A phenylalanine on a strand of the target sat in the middle of this binding site, with an arginine nearby. The target was profilin, an actin-binding protein, from the Pezizomycotina fungi, and the binder was a nanobody.

Target sequence: MSWQAYVDSSLVGTGHIDKAAIISAAGDSTWAATPGFTLSPDEMKFISAVLGDNGKGSNVDKVFAEGLHVAGQRYVAFNIEGRHVYGRQGKTGVIIVKTTQAILVAHYGENAVAGNSTQTVEALADYLVKAGY

Starting nanobody: EVQLVESGGGVVQPGGSLRLSCVASRIDVSSSLMAWYRQTPGNQRDWLATIGGLGVTEYADSVKGRFTVSRDNAKNTVYLQMNSLRPEDTALYYCRDDFTDYWGQGTLVTVSS

Predicted complex (target, then binder):
């Protein structure tokens, strides 16, 4: 299955995610994305650095002070733990989960239940880890 | 099952203040995404404020500067402090766990002379 098929079918196709991207764990390349959902190089590097702090550190402190930017939008982080960052903007949000080789970046809209959207992304992350990615 | 119980609603004059409480059970408010909503007759529930993990807050423009969300982790309780109340703030106020989509029963606030 291609990386784009994971975005299109395993994330967006569930109905719990409206747009998503999969980037390298190093934050230096985009492997797949929903058309129009574009993470800048600075956003990808910062996301990778935050996840590298493992829930504490200067990058995590910066997220709580300034927010997290994803595809040009600012989100307030409400959970940073282990391999994940969850952010909120009003009734929408982002779910960011690191695997062995990748970072999943998913957005959910106003009509989604955040817990269902989160479970969708975490389930794909678990599958990818088991597959070596 | 998650349970959320709001209290503190009542009748207050315009310009007054009121503090709402939401006591949670079977979830930990310190690690959840807790929010306040209100509903006026004939309308949808409007989001007002959110408090997330680590105490980070967000407010709707309509209540910014007048309402403050806070929590007491030891009591597993979320608060909404409402100041400078207006007749337009008359509504049924709900606490919600936005992460799991559980709602409280609501507490009625009436702003009237």
């Amino acid at each position: 299955m291609s990386w784009q098929a994971y975005v299109d079918s395993s994330l967006v196709g569930t109905g719990h995610i409206d747009k998503a991207a999969i980037i390298s764990a190093a934050g230096d390349s985009t492997w797949a994305a929903t058309p129009g959902f574009t993470l800048s190089p600075d956003e990808m590097k910062f996301i990778s650095a935050v996840l590298g702090d493992n829930g504490k550190g200067s990058n995590v402190d910066k997220v709580f002070a300034e927010g997290l930017h994803v595809a040009g939008q600012r989100y307030v982080a409400f959970n940073i733990e282990g391999r994940h960052v969850y952010g909120r903007q009003g009734k929408t949000g982002v779910i960011i989960v690191k695997t062995t080789q990748a970072i999943l970046v998913a957005h959910y809209g106003e009509n989604a239940v955040a817990g269902n959207s989160t479970q969708t992304v975490e389930a794909l992350a678990d599958y990818l880890v088991k597959a070596g990615y | 099952e998650v349970q959320l119980v709001e209290s503190g609603g009542g009748v207050v004059q315009p310009g007054g203040s009121l503090r709402l409480s939401c006591v949670a059970s079977r979830i930990d408010v310190s690690s959840s995404l807790m929010a306040w909503y209100r509903q006026t007759p004939g309308n949808q529930r409007d989001w007002l404020a959110t408090i997330g993990g680590l105490g980070v807050t967000e407010y709707a423009d309509s209540v910014k500067g007048r309402f403050t969300v806070s929590r007491d982790n030891a009591k597993n309780t979320v608060y909404l402090q409402m100041n400078s109340l207006r007749p337009e703030d008359t509504a049924l106020y709900y606490c919600r766990d936005d992460f799991t989509d559980y709602w409280g029963q609501g507490t009625l606030v009436t702003v009237s002379s």

Every structure and every verdict on binding here was computed, and none was checked by experiment. Numbering runs sequentially along each chain, without an antibody scheme.

That phenylalanine was the target's Phe78. The nanobody's Leu33, in CDR1, lay against both it and the target's Arg88. CDR2 ran along the strand carrying Phe78, CDR3 reached Arg88 and a neighbouring helix, and framework Trp47 covered the target's Gly90 and Lys91. Each mutant was compared with the incumbent, the best design up to that point.

## Mutant 1: positions 52 and 99

G52L with F99G came out far behind in the prediction. In CDR2, Gly52 had only grazed the target's Phe78. In CDR3, Phe99 had rested on the target's Ala114, Gly115 and Thr118, with a hydrogen bond between its backbone and that of Gly115. The mutant could not be placed reliably. Losing the ring plausibly left that helix uncovered, though the leucine may have contributed.

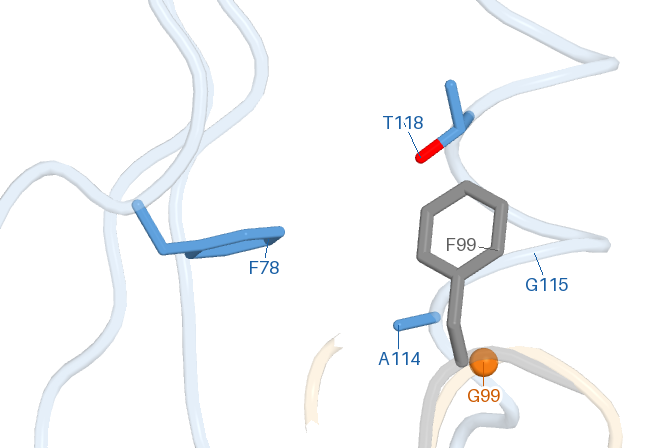
F99G laid onto the earlier pose, with the old side chain gray, the new residue orange, and the target's Phe78, Ala114, Gly115 and Thr118 blue. In every panel, a dashed line is a polar contact in that particular model; only those that persist from model to model count as bonds in the text.

## Mutant 2: positions 54 and 100

The prediction put L54F with T100G behind the incumbent. Leu54, in CDR2, had leaned on the target's helical Phe64, while Thr100, in CDR3, just brushed the target's Val113. Two aromatic rings can pair well, but no trustworthy pose emerged to show that here, and the two swaps could not be separated.

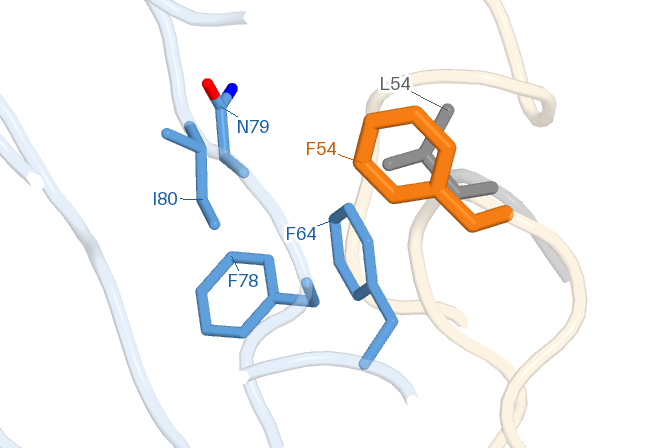
L54F beside the target's Phe64, Phe78, Asn79 and Ile80.

## Mutant 3: positions 56 and 99

V56P with F99L fell far behind in the prediction. Val56, in CDR2, had sat against the target's Val76, and the mutant had no dependable placement. Proline restricts the backbone, and leucine, though hydrophobic, lacks the flat face that Phe99 offered the target's helix. Either change could have hurt.

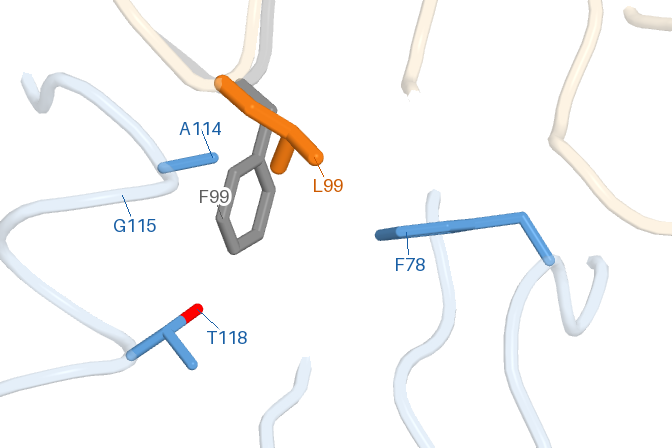
F99L with the target's Phe78, Ala114, Gly115 and Thr118.

## Mutant 4: two aspartates

G52D with E58D also came out far behind, its predicted position uncertain. Glu58, in CDR2, had lain along the target's Gln89 and hydrogen-bonded to the backbone of Gly90. Aspartate keeps the charge but is one carbon shorter, so it may not have reached. Asp52, meanwhile, brought a charge close to the target's nonpolar Phe78.

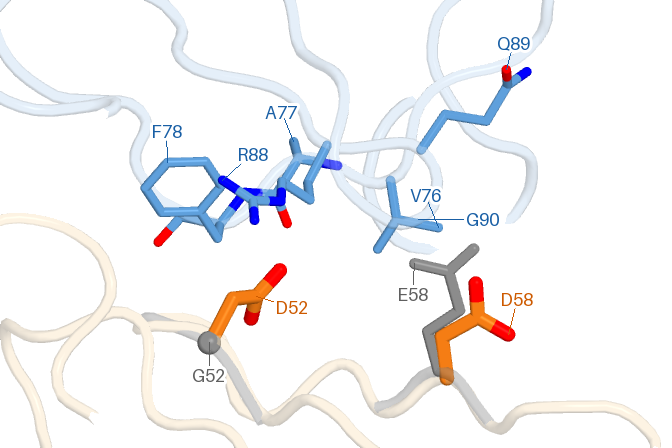
E58D and G52D laid onto the earlier pose, with the target's Val76, Ala77, Phe78, Arg88, Gln89 and Gly90.

## Mutant 5: two positive charges

With G52R and E58K, the design landed far behind in the prediction. No credible complex was modelled. Lysine cannot accept a hydrogen bond as Glu58 could, and both swaps added positive charge toward a surface already carrying the target's Arg88 and Lys91. Repulsion was therefore one possible cause.

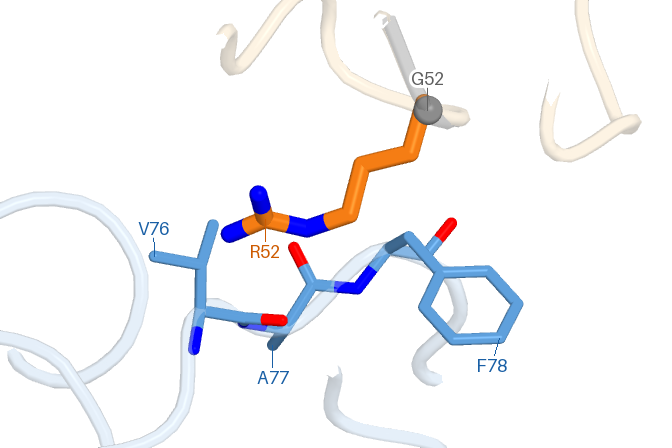
G52R laid onto the earlier pose, near the target's Val76, Ala77 and Phe78.

## Mutant 6: positions 56 and 58

V56L with E58S trailed far behind in the prediction. Leucine put extra bulk where Val56 had met the target's Val76, and serine was probably too short to inherit Glu58's bond to the target's Gly90. With the pose unresolved, neither idea could be checked.

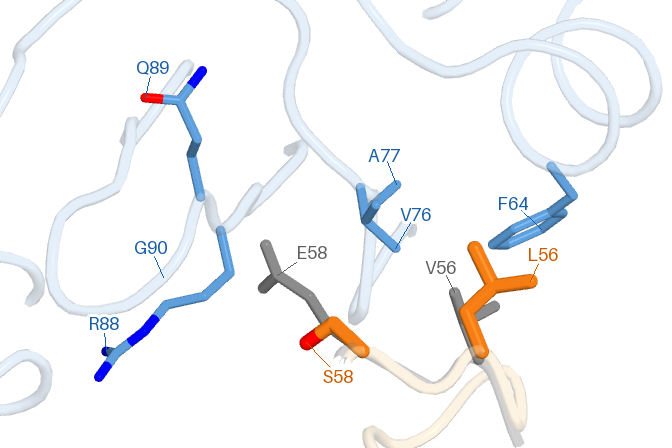
E58S and V56L laid onto the earlier pose, with the target's Phe64, Val76, Ala77, Arg88, Gln89 and Gly90.

## Mutant 7: position 54

L54P came out ahead in the prediction. Leu54 had contacted the target's Phe64; proline kept that contact and also met Phe78. Its compact ring sits well against aromatic faces, and it may have steadied the CDR2 turn too. This was a lone swap, so the gain belonged to it, and the mutant became the incumbent.

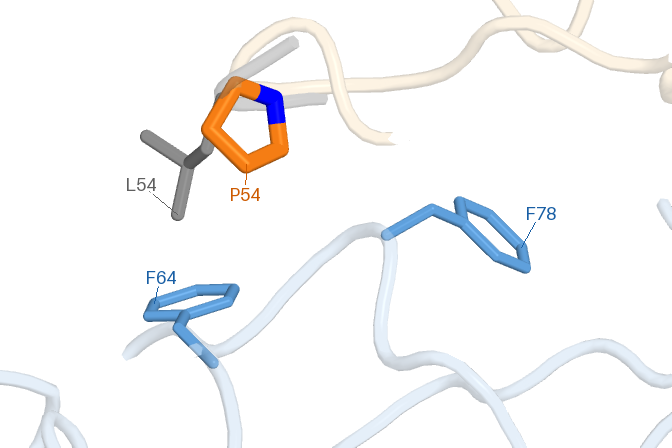
L54P with the target's Phe64 and Phe78.

## Mutant 8: positions 33 and 58

L33F with E58A ended far behind the new incumbent in the prediction. Leu33 had fitted against the target's Phe78 and Arg88, where a rigid ring may have been too large. Alanine removed the carboxylate that had bonded to the target's Gly90. The modelling settled on no clear arrangement.

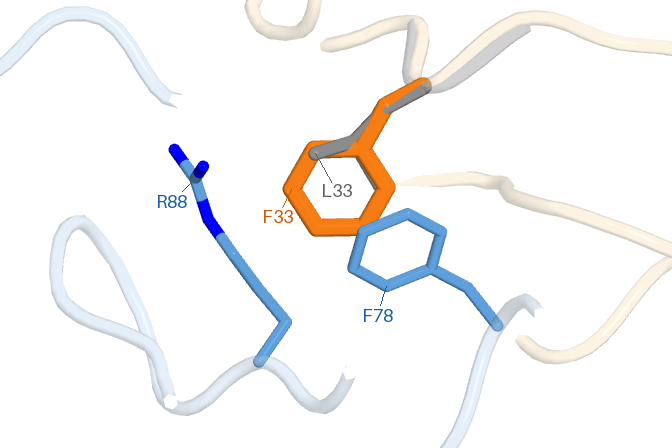
L33F laid onto the earlier pose, beside the target's Phe78 and Arg88.

## Mutant 9: position 31

S31L, on its own, came out far behind in the prediction. Ser31, in CDR1, had made no consistent contact with the target, yet the mutant lost its well-defined pose. The contacts did not explain this; an effect on the loop's shape was only a guess.

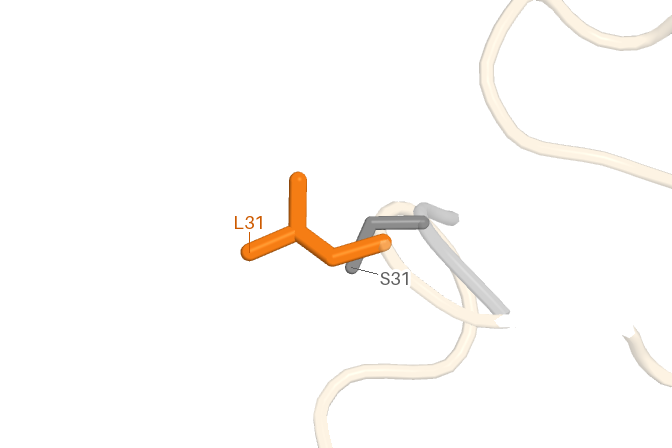
S31L, with no target residue close enough to be drawn.

## Mutant 10: positions 52 and 56

G52N with V56A came out about level in the prediction. Asn52 settled against the target's Phe78, which glycine had only skimmed, while Ala56 gave up most of valine's contact with the target's Val76. A gain and a loss may have cancelled. Position 52 could evidently hold a side chain, at least in this pairing. The incumbent stayed.

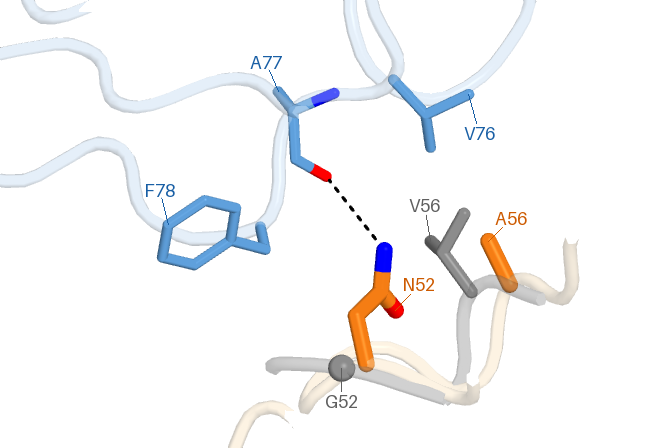
G52N and V56A along the target's Val76, Ala77 and Phe78.

## Mutant 11: position 100

T100G alone slipped behind in the prediction. Threonine and glycine both made only glancing contact with the target's Val113, so the contacts offered no reason. Glycine may have loosened CDR3 right next to Phe99. This swap could also have accounted for some of mutant 2's deficit.

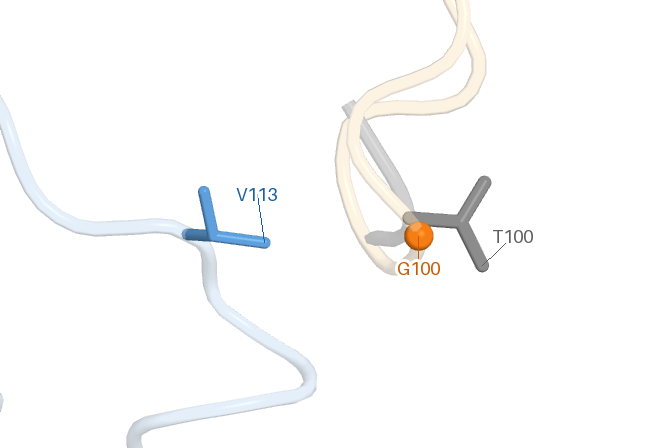
T100G near the target's Val113.

## Mutant 12: positions 54 and 98

The prediction left P54V with D98T far behind. Pro54 had touched the target's Phe64 and Phe78, and Asp98, in CDR3, had lain against Arg88 and formed a salt bridge with it. Neutral threonine cannot make that bridge, which may have mattered all the more because the nanobody's Arg96 was also close to Arg88. The pose became uncertain, and valine's share in the loss stayed unknown.

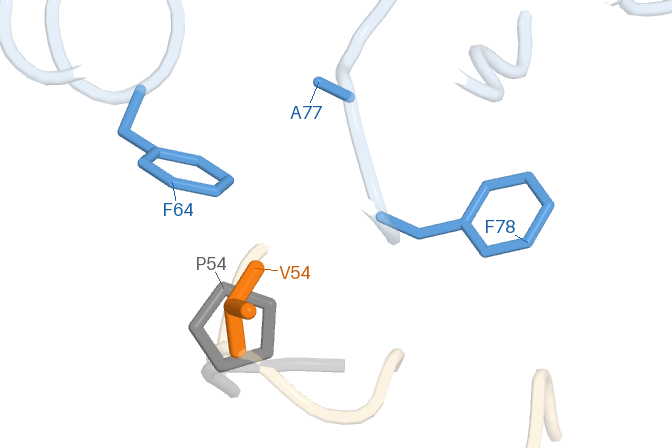
P54V laid onto the earlier pose, with the target's Phe64, Ala77 and Phe78.

## Mutant 13: two arginines

G53R with V56R came out far behind in the prediction. In this incumbent, CDR2's Gly53 only lightly touched the target's Phe78, and Val56 rested on Val76. The mutant found no convincing placement. Long, charged side chains probably suited this close, largely nonpolar stretch poorly.

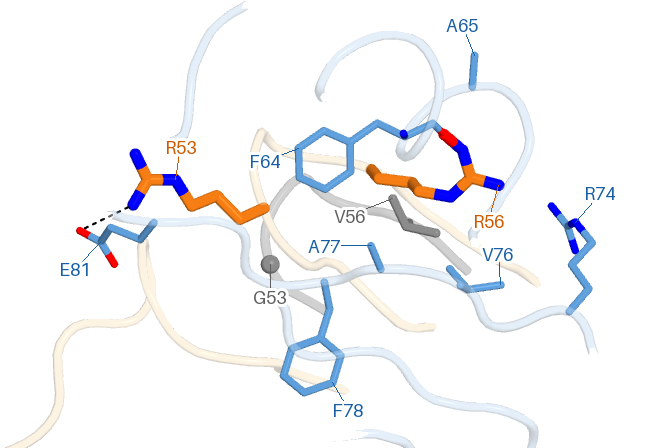
V56R and G53R among the target's Phe64, Ala65, Arg74, Val76, Ala77, Phe78 and Glu81.

## Mutant 14: positions 32 and 56

S32G with V56S moved ahead in the prediction. Position 32, in CDR1, had no regular target contact before or after. At 56, valine's nonpolar contact with the target's Val76 gave way to a hydrogen bond from serine to the backbone of Ala77. A small polar residue can satisfy an exposed strand backbone, making this the more visible explanation, although neither swap was tested alone. Both joined Pro54 in the incumbent.

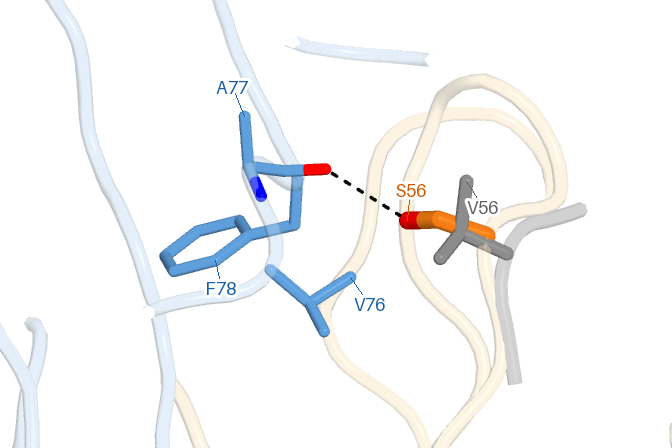
V56S beside the target's Val76, Ala77 and Phe78.

## Mutant 15: positions 52 and 98

G52A with D98Y dropped far behind in the prediction, and its pose was unreliable. Alanine added just a methyl group near the target's Phe78, while tyrosine removed Asp98's salt bridge to Arg88. The lost charge, shared with mutant 12, was the likelier cause, though it was never isolated.

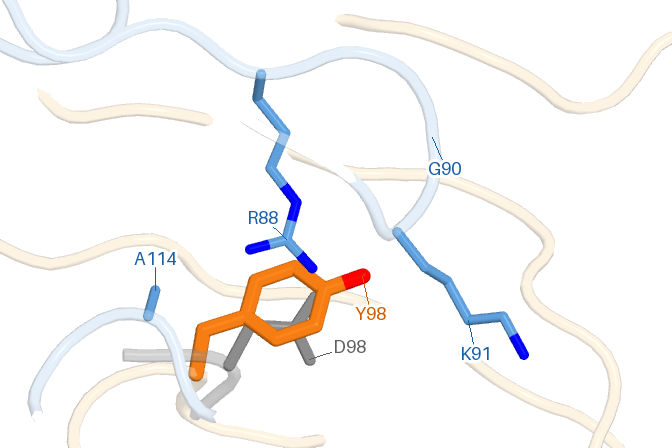
D98Y laid onto the earlier pose, with the target's Arg88, Gly90, Lys91 and Ala114.

## Mutant 16: positions 53 and 100

G53S with T100Y came out ahead in the prediction. In this incumbent, Gly53's backbone hydrogen-bonded to that of the target's Phe78; Ser53 bonded, backbone to backbone, with both Phe78 and Asn79. Tyr100, like threonine, scarcely reached the target's Val113, and Pro54 lost its contact with Phe78. Serine may have favoured a loop shape that paired better with the strand, but the credit could not be divided. Both swaps were kept.

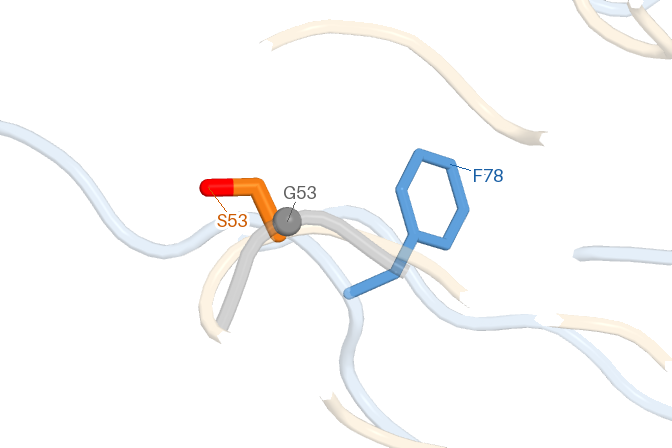
G53S next to the target's Phe78.

## What the predictions favored

Mutant 16 was the best design overall, carrying S32G, G53S, L54P, V56S and T100Y. It came out far ahead of the start in the prediction, with moderate confidence in its modelled interface.

Final nanobody: EVQLVESGGGVVQPGGSLRLSCVASRIDVSSGLMAWYRQTPGNQRDWLATIGSPGSTEYADSVKGRFTVSRDNAKNTVYLQMNSLRPEDTALYYCRDDFYDYWGQGTLVTVSS

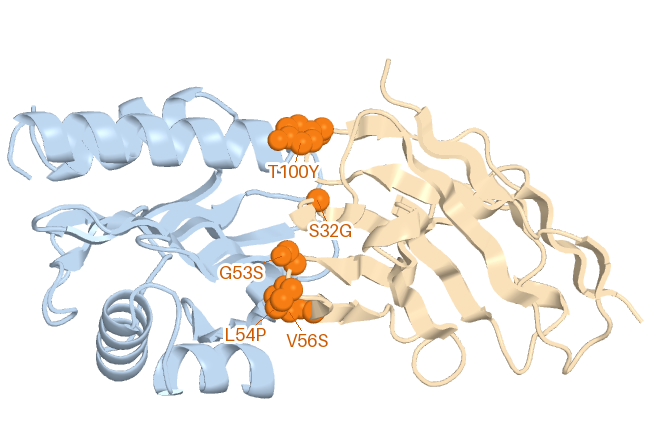
The whole final complex, with the target pale blue, the binder pale orange, and side chains that differ from the start as orange spheres.

Along the target's strand from Ala77 to Asn79, the predictions favored small CDR2 residues that hydrogen-bonded to the backbone, namely serines at 53 and 56. Between them, a compact proline at 54 met the target's Phe64, and it was the only swap shown to help by itself.

The rest of the predicted interface relied on original nanobody residues. Leu33 lay against the target's Phe78 and Arg88, Trp47 covered Gly90 and Lys91, and Asp101 met Val113. The predictions favored keeping a long acid at 58 for the target's Gly90 backbone, an acid at 98 for Arg88, and an aromatic ring at 99 for the helix around Gly115 and, in the final design, Phe78. Every mutant that changed 33, 58, 98 or 99 fell far behind, though always with a second swap present.

The predictions disfavored added positive charge in CDR2 and bulkier residues at 56, again on the evidence of paired swaps. Single swaps argued against glycine at 100 and leucine at 31, so even positions at or beyond the edge of the interface called for care.